A tryptophan on one strand of the target, a DUF4279 domain-containing protein from Bacteroidota, was the landmark of the site approached by this nanobody. All structures and binding effects described here came from computational prediction, not measurement.

Target sequence: MTEQEIRELIQNELTNKEWGFTEQVLEIHTPVYQDGKIIIENIVDDNNEKIVYLPIVDEHFYLAFWIHTKNKEIIGISIEPGVSIYYKAISENYSSNDLRDITRLEITKSWNKDDQRKSNAGSYGFSCIMIEADKKPDVFERKLDILLSELMKDPDGVKKLSDLADTTIQVVIHYHNGNGMIGGPSLSDKNIKTLADLNLSIDFDFYISGNQYIS

Starting nanobody: EVQLVESGGGLVQPGGSLRLSCAASGRTFRIKLMAWYRQAPGKGRELVAGINTGGGTQYADSVKGRFTISRDNAKNTLYLQMNSLRPEDTAVYYCAAAESRSGGWGIYPRSFFKYWGQGTLVTVSS

Numbering runs sequentially along each chain, not by an antibody scheme. That tryptophan, Trp66, initially lay against the binder's CDR3 residues Tyr108, Pro109 and Phe112. Nearby, binder Trp105 and Ile107 paired backbone to backbone with target Ile79 and Ile77.

## Trial 1: A98V/W105I

In CDR3, Ala98 had no steady contact, while Trp105 rested against target Phe21 and Asn179. With A98V/W105I, the binder was predicted to bind much as before, so the starting design remained the running best. Ile105 kept the backbone pairing and leaned on target Ile79 and Asn179, suggesting that the large indole was dispensable.

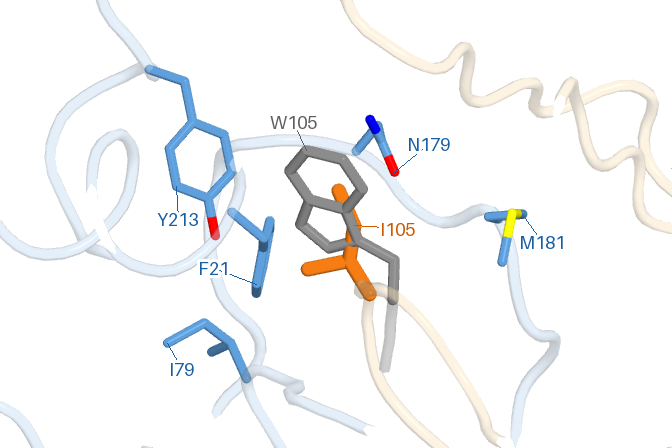
W105I near target Phe21, Ile79 and Asn179, with the old side chain gray, the new one orange and target residues blue. Throughout, dashed lines are the polar contacts of just the one model drawn; the text goes by what most predictions agree on, which may be fewer bonds.

## Trial 2: S102D/F112L

CDR3's Ser102 only grazed target Met181 and Gly183, and Phe112 lay on target Trp66. Following S102D/F112L, predicted binding was enhanced, and this became the running best.

The binder shifted, and Asp102 hydrogen-bonded to target Tyr175 and the Gly184 backbone, while Leu112 just brushed Trp66. CDR1's Lys32 gained bonds to target Gly184 and Ser186. A carboxylate suits hydroxyl and backbone amide donors, which may explain the gain, though neither mutation was tested alone.

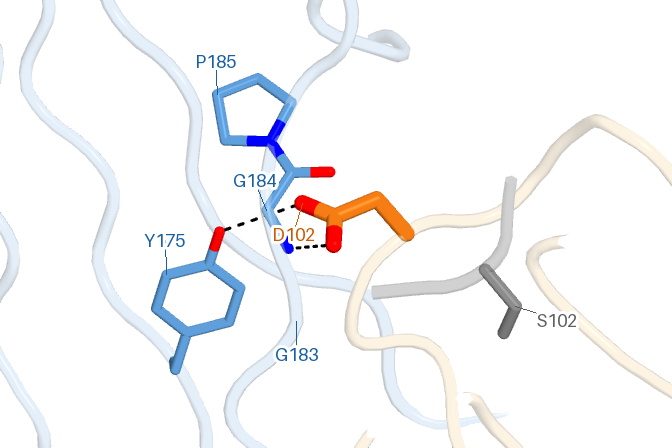
S102D beside target Tyr175, Gly183 and Gly184.

## Trial 3: T57S/Y108F

Thr57 in CDR2 had no steady partner. Tyr108 covered target Trp66 and Ser78 and hydrogen-bonded to Glu80. For the T57S/Y108F variant, computed affinity held about steady, and neither mutation was kept. Phe108 retained the packing without the bond, so the ring probably mattered more than its hydroxyl.

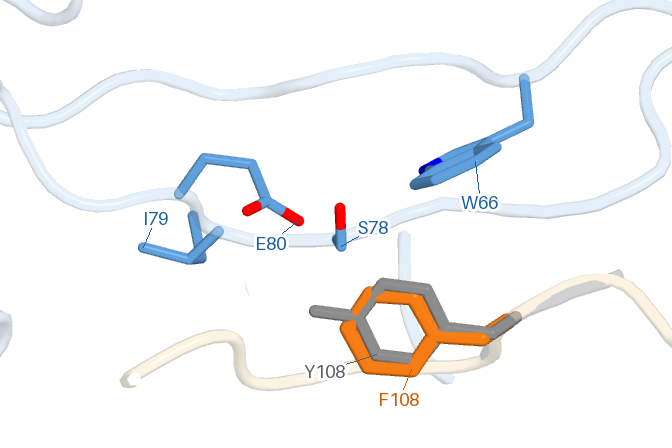
Y108F with target Trp66, Ser78 and Glu80.

## Trial 4: G56N/D102S

Gly56 in CDR2 skimmed target Asn179, and Asp102 bridged target Tyr175 and Gly184. In the prediction, G56N/D102S seemed to hurt binding, and the running best stood. Asn56 made only glancing contacts, Ser102 turned to target Glu141, and binder Lys32 lost both its bonds. Disruption of the network around the aspartate was the likely cost.

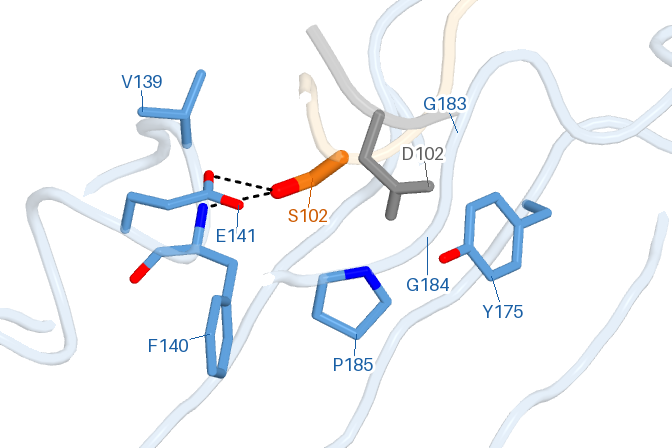
D102S among target Glu141, Tyr175 and Gly184.

## Trial 5: D102N/G104Q

Asp102 held target Tyr175 and Gly184, while nearby Gly104 lightly touched target Ile79, Glu80 and Pro81. For this binder, D102N/G104Q hindered modelled binding and was dropped. Gln104 reached target Pro81, Tyr175 and the His176 backbone, but Asn102 merely grazed target Val139. Either the neutral amide was a poor substitute or the glutamine displaced it.

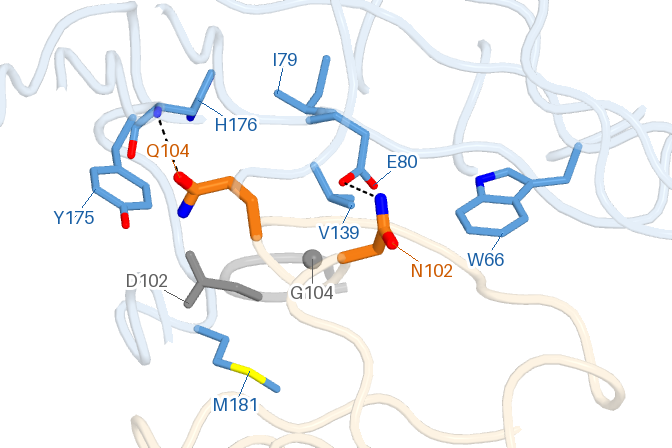
D102N/G104Q near target Val139, Tyr175 and His176, with the old binder laid onto the new pose.

## Trial 6: G56N/W105I

Gly56 scarcely met target Asn179, whereas Trp105 now spanned target Phe21, Gln24, Ile79, Asn179 and Tyr213. With G56N/W105I, the binder was expected to bind more avidly, and both mutations joined the running best.

Asn56 bonded to the target's Gly178 backbone, and Ile105 nestled against target Phe21, His176, Gly178 and Asn179. In CDR2, Asn52 gained a bond to target Asn179, and Gly54 paired with the backbone of target Gly180 and Met181. Perhaps the smaller residue at 105 let this target loop settle against CDR2. Both mutations had appeared earlier without a gain, so the benefit probably depended on context.

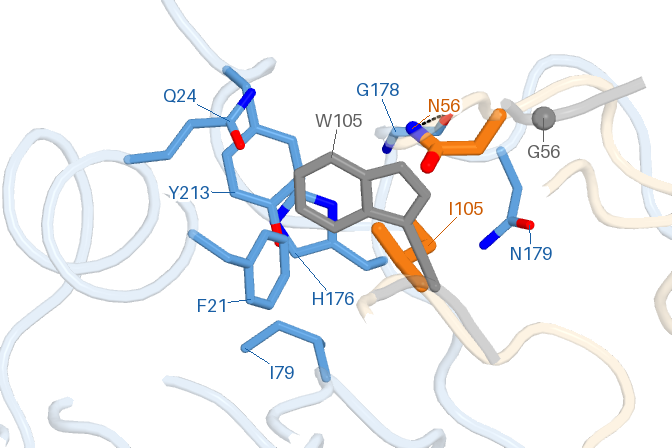
G56N/W105I with target Phe21, His176, Gly178 and Asn179.

## Trial 7: T53S/D102S

CDR2's Thr53 brushed target Met181 and Gly183, and Asp102 still bonded to target Tyr175 and Gly184. Following T53S/D102S, predicted binding was reduced, leaving the running best unchanged. Ser53 behaved like the threonine, but Ser102 kept only the Gly184 bond, and binder Gly54 lost its backbone pairing. Serine was plausibly too short to bridge both partners.

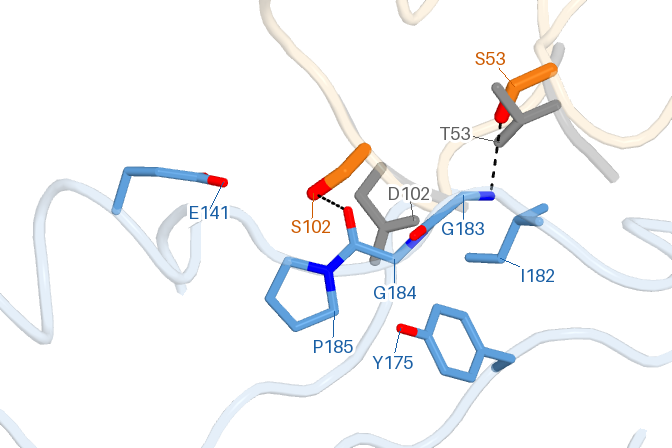
T53S/D102S near target Tyr175, Gly183 and Gly184.

## Trial 8: G54N/S111K

Gly54 paired with target Gly180 and Met181, and CDR3's Ser111 hydrogen-bonded to target Glu49. As modelled, G54N/S111K appeared to hurt binding and was not kept. Asn54 paired with target Asn179 and Gly180 instead, and Lys111 hardly touched Glu49 despite its opposite charge. The altered pairing or the lost serine bond could have been responsible.

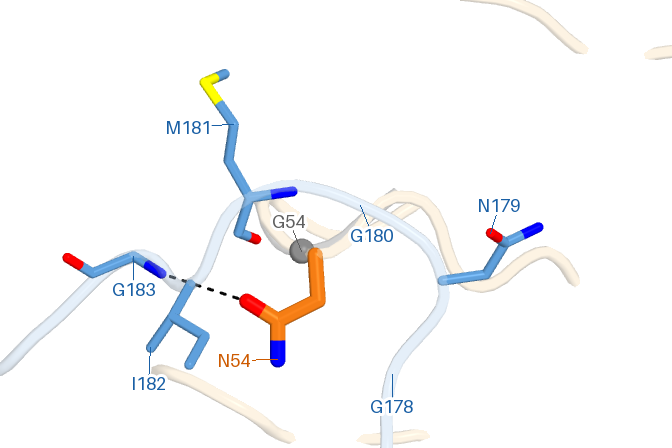
G54N along the target loop from Gly178 to Gly183.

## Trial 9: G104Y/Y108W

Gly104 sat lightly against target Ile79 to Pro81, and Tyr108 engaged target Trp66, Ser78 and Glu80. For this binder, G104Y/Y108W greatly hindered predicted binding and was discarded. The binder moved, with Tyr104 taking over the former partners of Tyr108 and Trp108 landing on target Ile182. Binder Lys32 and Asn52 lost their bonds, suggesting that the added bulk did not fit the earlier arrangement.

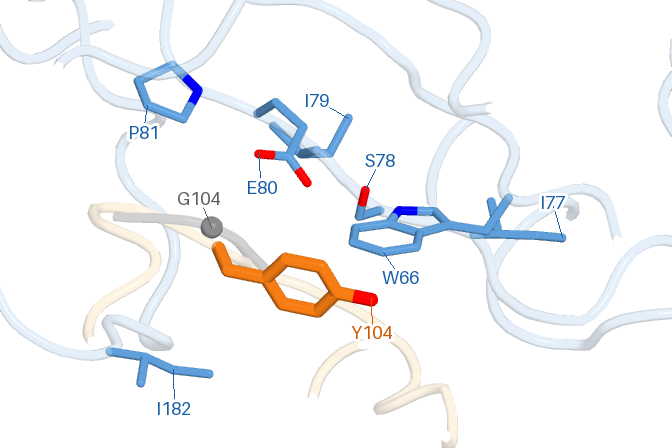
G104Y with target Trp66, Ser78, Glu80 and Ile182.

## Trial 10: I105Y/L112F

Ile105 lay between target Phe21 and the His176 to Asn179 stretch, and Leu112 now rested on target Trp66. With I105Y/L112F, the binder was predicted to bind far less avidly, so the running best stayed. Phe112 still met Trp66, but Tyr105 packed against target Phe21 and Tyr213, and binder Lys32, Asn52 and Gly54 each lost a bond. A large ring at 105 may have undone the close fit to the target loop.

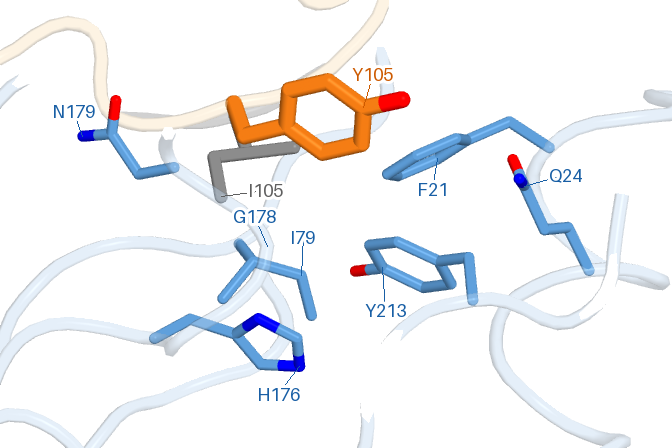
I105Y among target Phe21, Asn179 and Tyr213.

## Trial 11: Q58N/G106L

CDR2's Gln58 leaned on target Phe21, and CDR3's Gly106 grazed target Phe21, Ile77 and Ser78. Following Q58N/G106L, computed binding was sharply reduced, and the pair was dropped. No reliable complex emerged, so there were no new contacts to inspect. Gly106 lay between two backbone-paired residues, where a side chain might crowd the target strand.

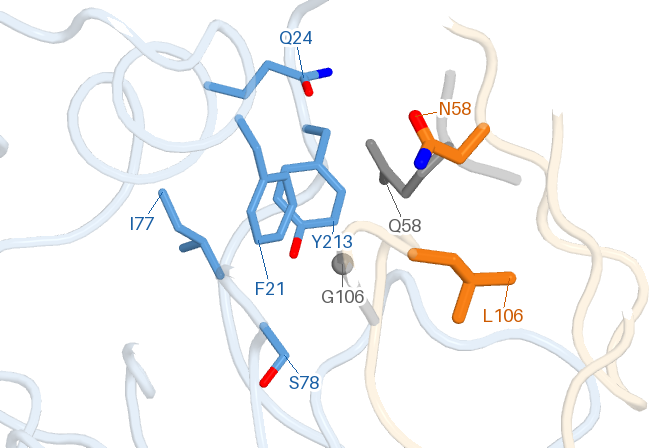
Q58N/G106L near target Phe21, Ile77 and Ser78.

## Trial 12: Q58T/Y108E

Gln58 contacted target Phe21, while Tyr108 lay across target Trp66, Ser78 and Glu80. For the Q58T/Y108E variant, predicted affinity declined steeply, and the running best stood. The binder shifted, neither new residue held a steady contact, and several CDR2 bonds disappeared. Replacing a ring with a negative charge near Glu80 was probably unfavorable.

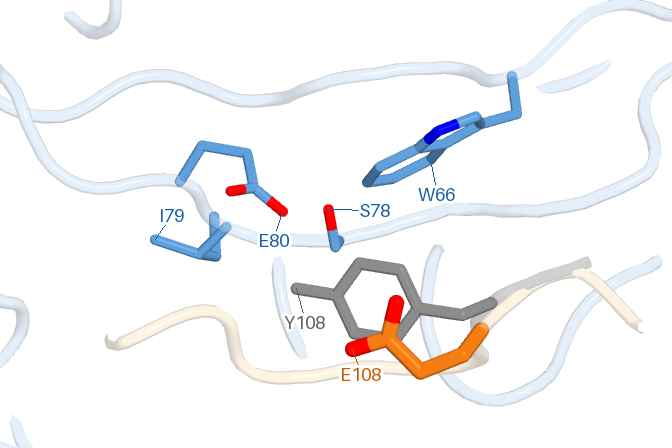
Y108E with target Trp66, Ser78 and Glu80.

## Trial 13: G106R/L112F

Gly106 skimmed target Phe21, Ile77 and Ser78, and Leu112 touched target Trp66. By prediction, G106R/L112F seemed to hurt binding badly and was set aside. The binder could not be placed with confidence. Phe112 had been accommodated before, making the long arginine the likelier cause.

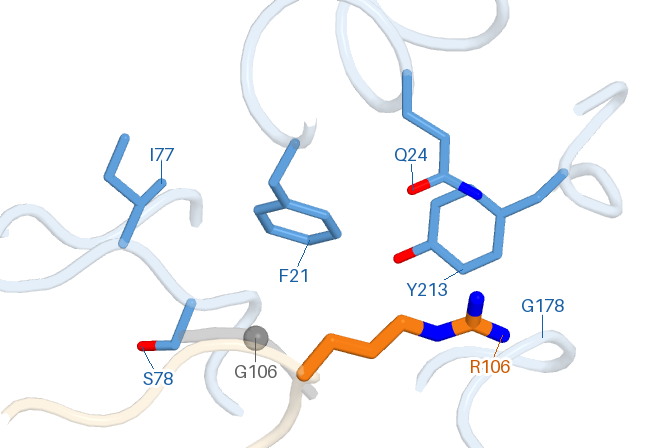
G106R beside target Phe21, Ile77 and Ser78.

## Trial 14: T53S/F113Y

Thr53 made faint contact with target Met181 and Gly183, and CDR3's Phe113 had no steady target partner. For this binder, T53S/F113Y helped predicted binding and became the running best. Ser53 kept the same faint contacts, and Tyr113 gained no steady ones, so the contacts did not explain the improvement.

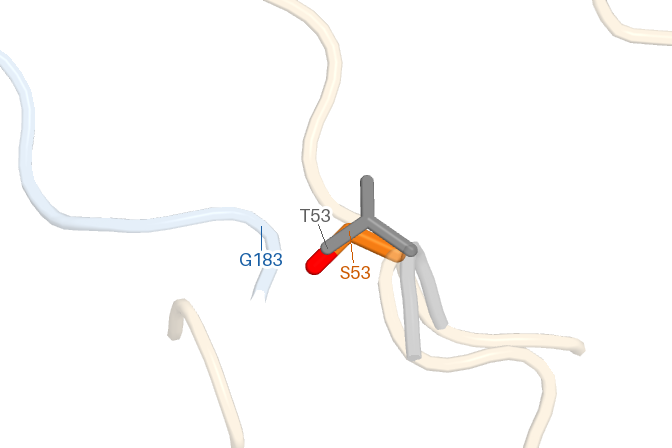
T53S next to target Gly183.

## Trial 15: D102I/Y108G

Asp102 bonded to target Tyr175 and Gly184, and Tyr108 covered the patch around target Trp66. With D102I/Y108G, the binder was expected to bind far less avidly, and neither mutation was kept. The complex was too uncertain to interpret, plausibly because a polar anchor and a packing ring had been removed together.

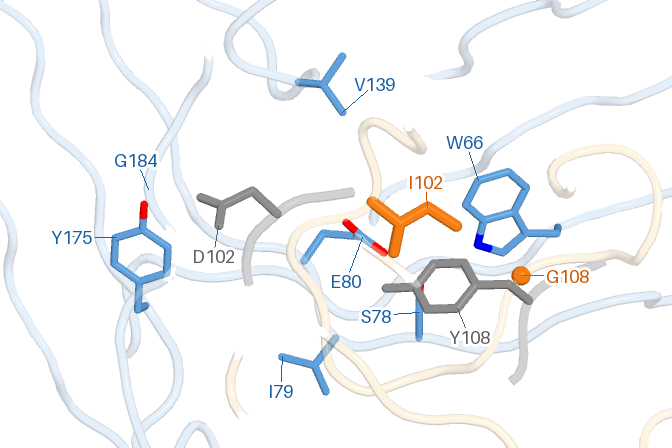
D102I/Y108G near target Trp66, Tyr175 and Gly184, with the variant laid onto the earlier design's pose.

## Trial 16: G106S/S111M

Gly106 lay just within reach of target Phe21, Ile77 and Ser78, and Ser111 bonded to target Glu49. Following G106S/S111M, modelled binding was greatly reduced, and the running best was unchanged. No dependable binding mode was found. Even serine may have been too large at 106, although methionine also removed the hydroxyl that had met Glu49.

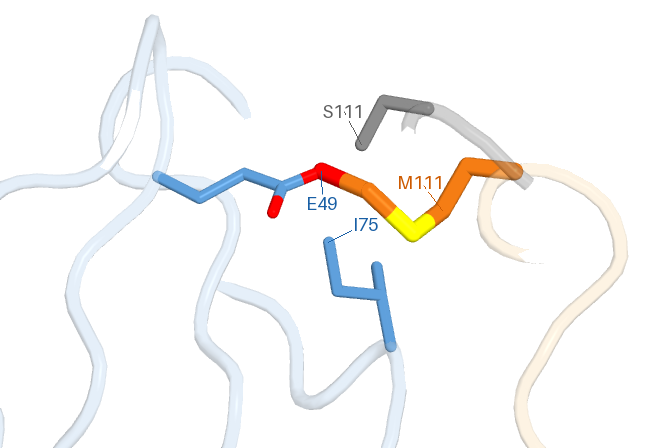
S111M with target Glu49 and Ile75.

## Trial 17: G106M/Y108H

Gly106 brushed target Phe21, Ile77 and Ser78, while Tyr108 rested on target Trp66, Ser78 and Glu80. For the G106M/Y108H variant, computed affinity fell sharply, and the pair was discarded. The binder's placement was again uncertain. Crowding at 106 and a smaller, more polar ring at 108 could both have contributed.

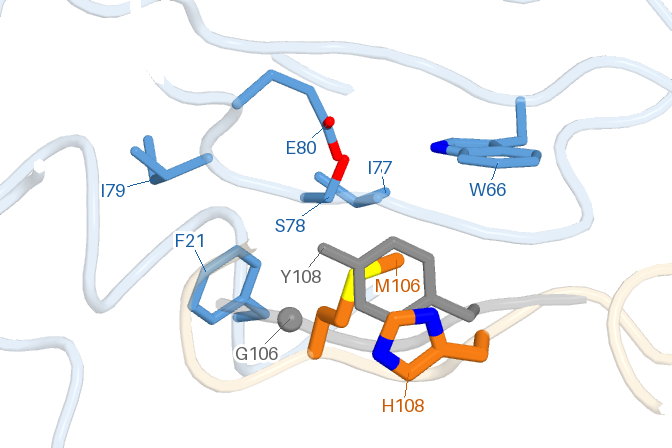
G106M/Y108H among target Phe21, Trp66, Ser78 and Glu80.

## What the predictions favored

The best design overall came from trial 14 and carried T53S/G56N/S102D/W105I/F112L/F113Y. It was predicted to bind far better than the start, with a confidently modelled interface.

Final nanobody: EVQLVESGGGLVQPGGSLRLSCAASGRTFRIKLMAWYRQAPGKGRELVAGINSGGNTQYADSVKGRFTISRDNAKNTLYLQMNSLRPEDTAVYYCAAAESRDGGIGIYPRSLYKYWGQGTLVTVSS

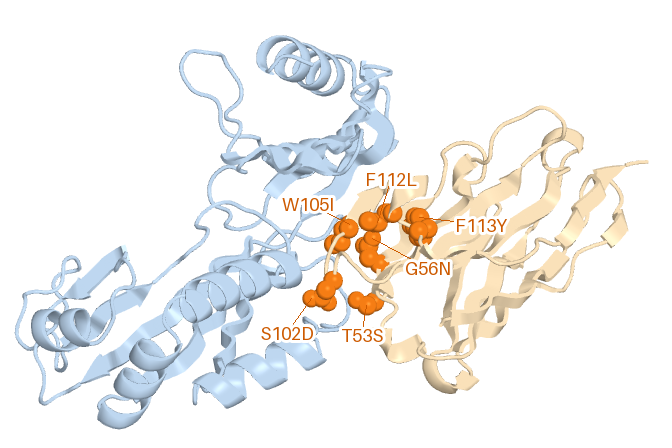
The whole final complex, with the target pale blue, the binder pale orange and side chains that differ from the start as orange spheres.

The predictions favored a CDR3 paired with the target strand at Ile77 and Ile79, using hydrophobic Ile105 and Ile107 with glycine between them. Target Trp66 was best covered by binder Pro109, Leu112 and a tyrosine at 108, where phenylalanine also appeared acceptable. Binder Ser111 supplied a small hydrogen-bond donor for target Glu49, and binder Arg101 formed a salt bridge with target Glu80.

The target stretch from Tyr175 to Ser186 called for hydrogen bonds. These came from an aspartate at binder position 102, supported by Lys32, Asn52, Asn56 and the backbones of Gly54 and Gly103.

The predictions argued against replacing binder Asp102, returning a large ring to 105, removing the ring at 108, lengthening Ser111, or adding side chains at Gly54, Gly104 and especially Gly106. Because every mutation came with a partner, each of these preferences remains an inference.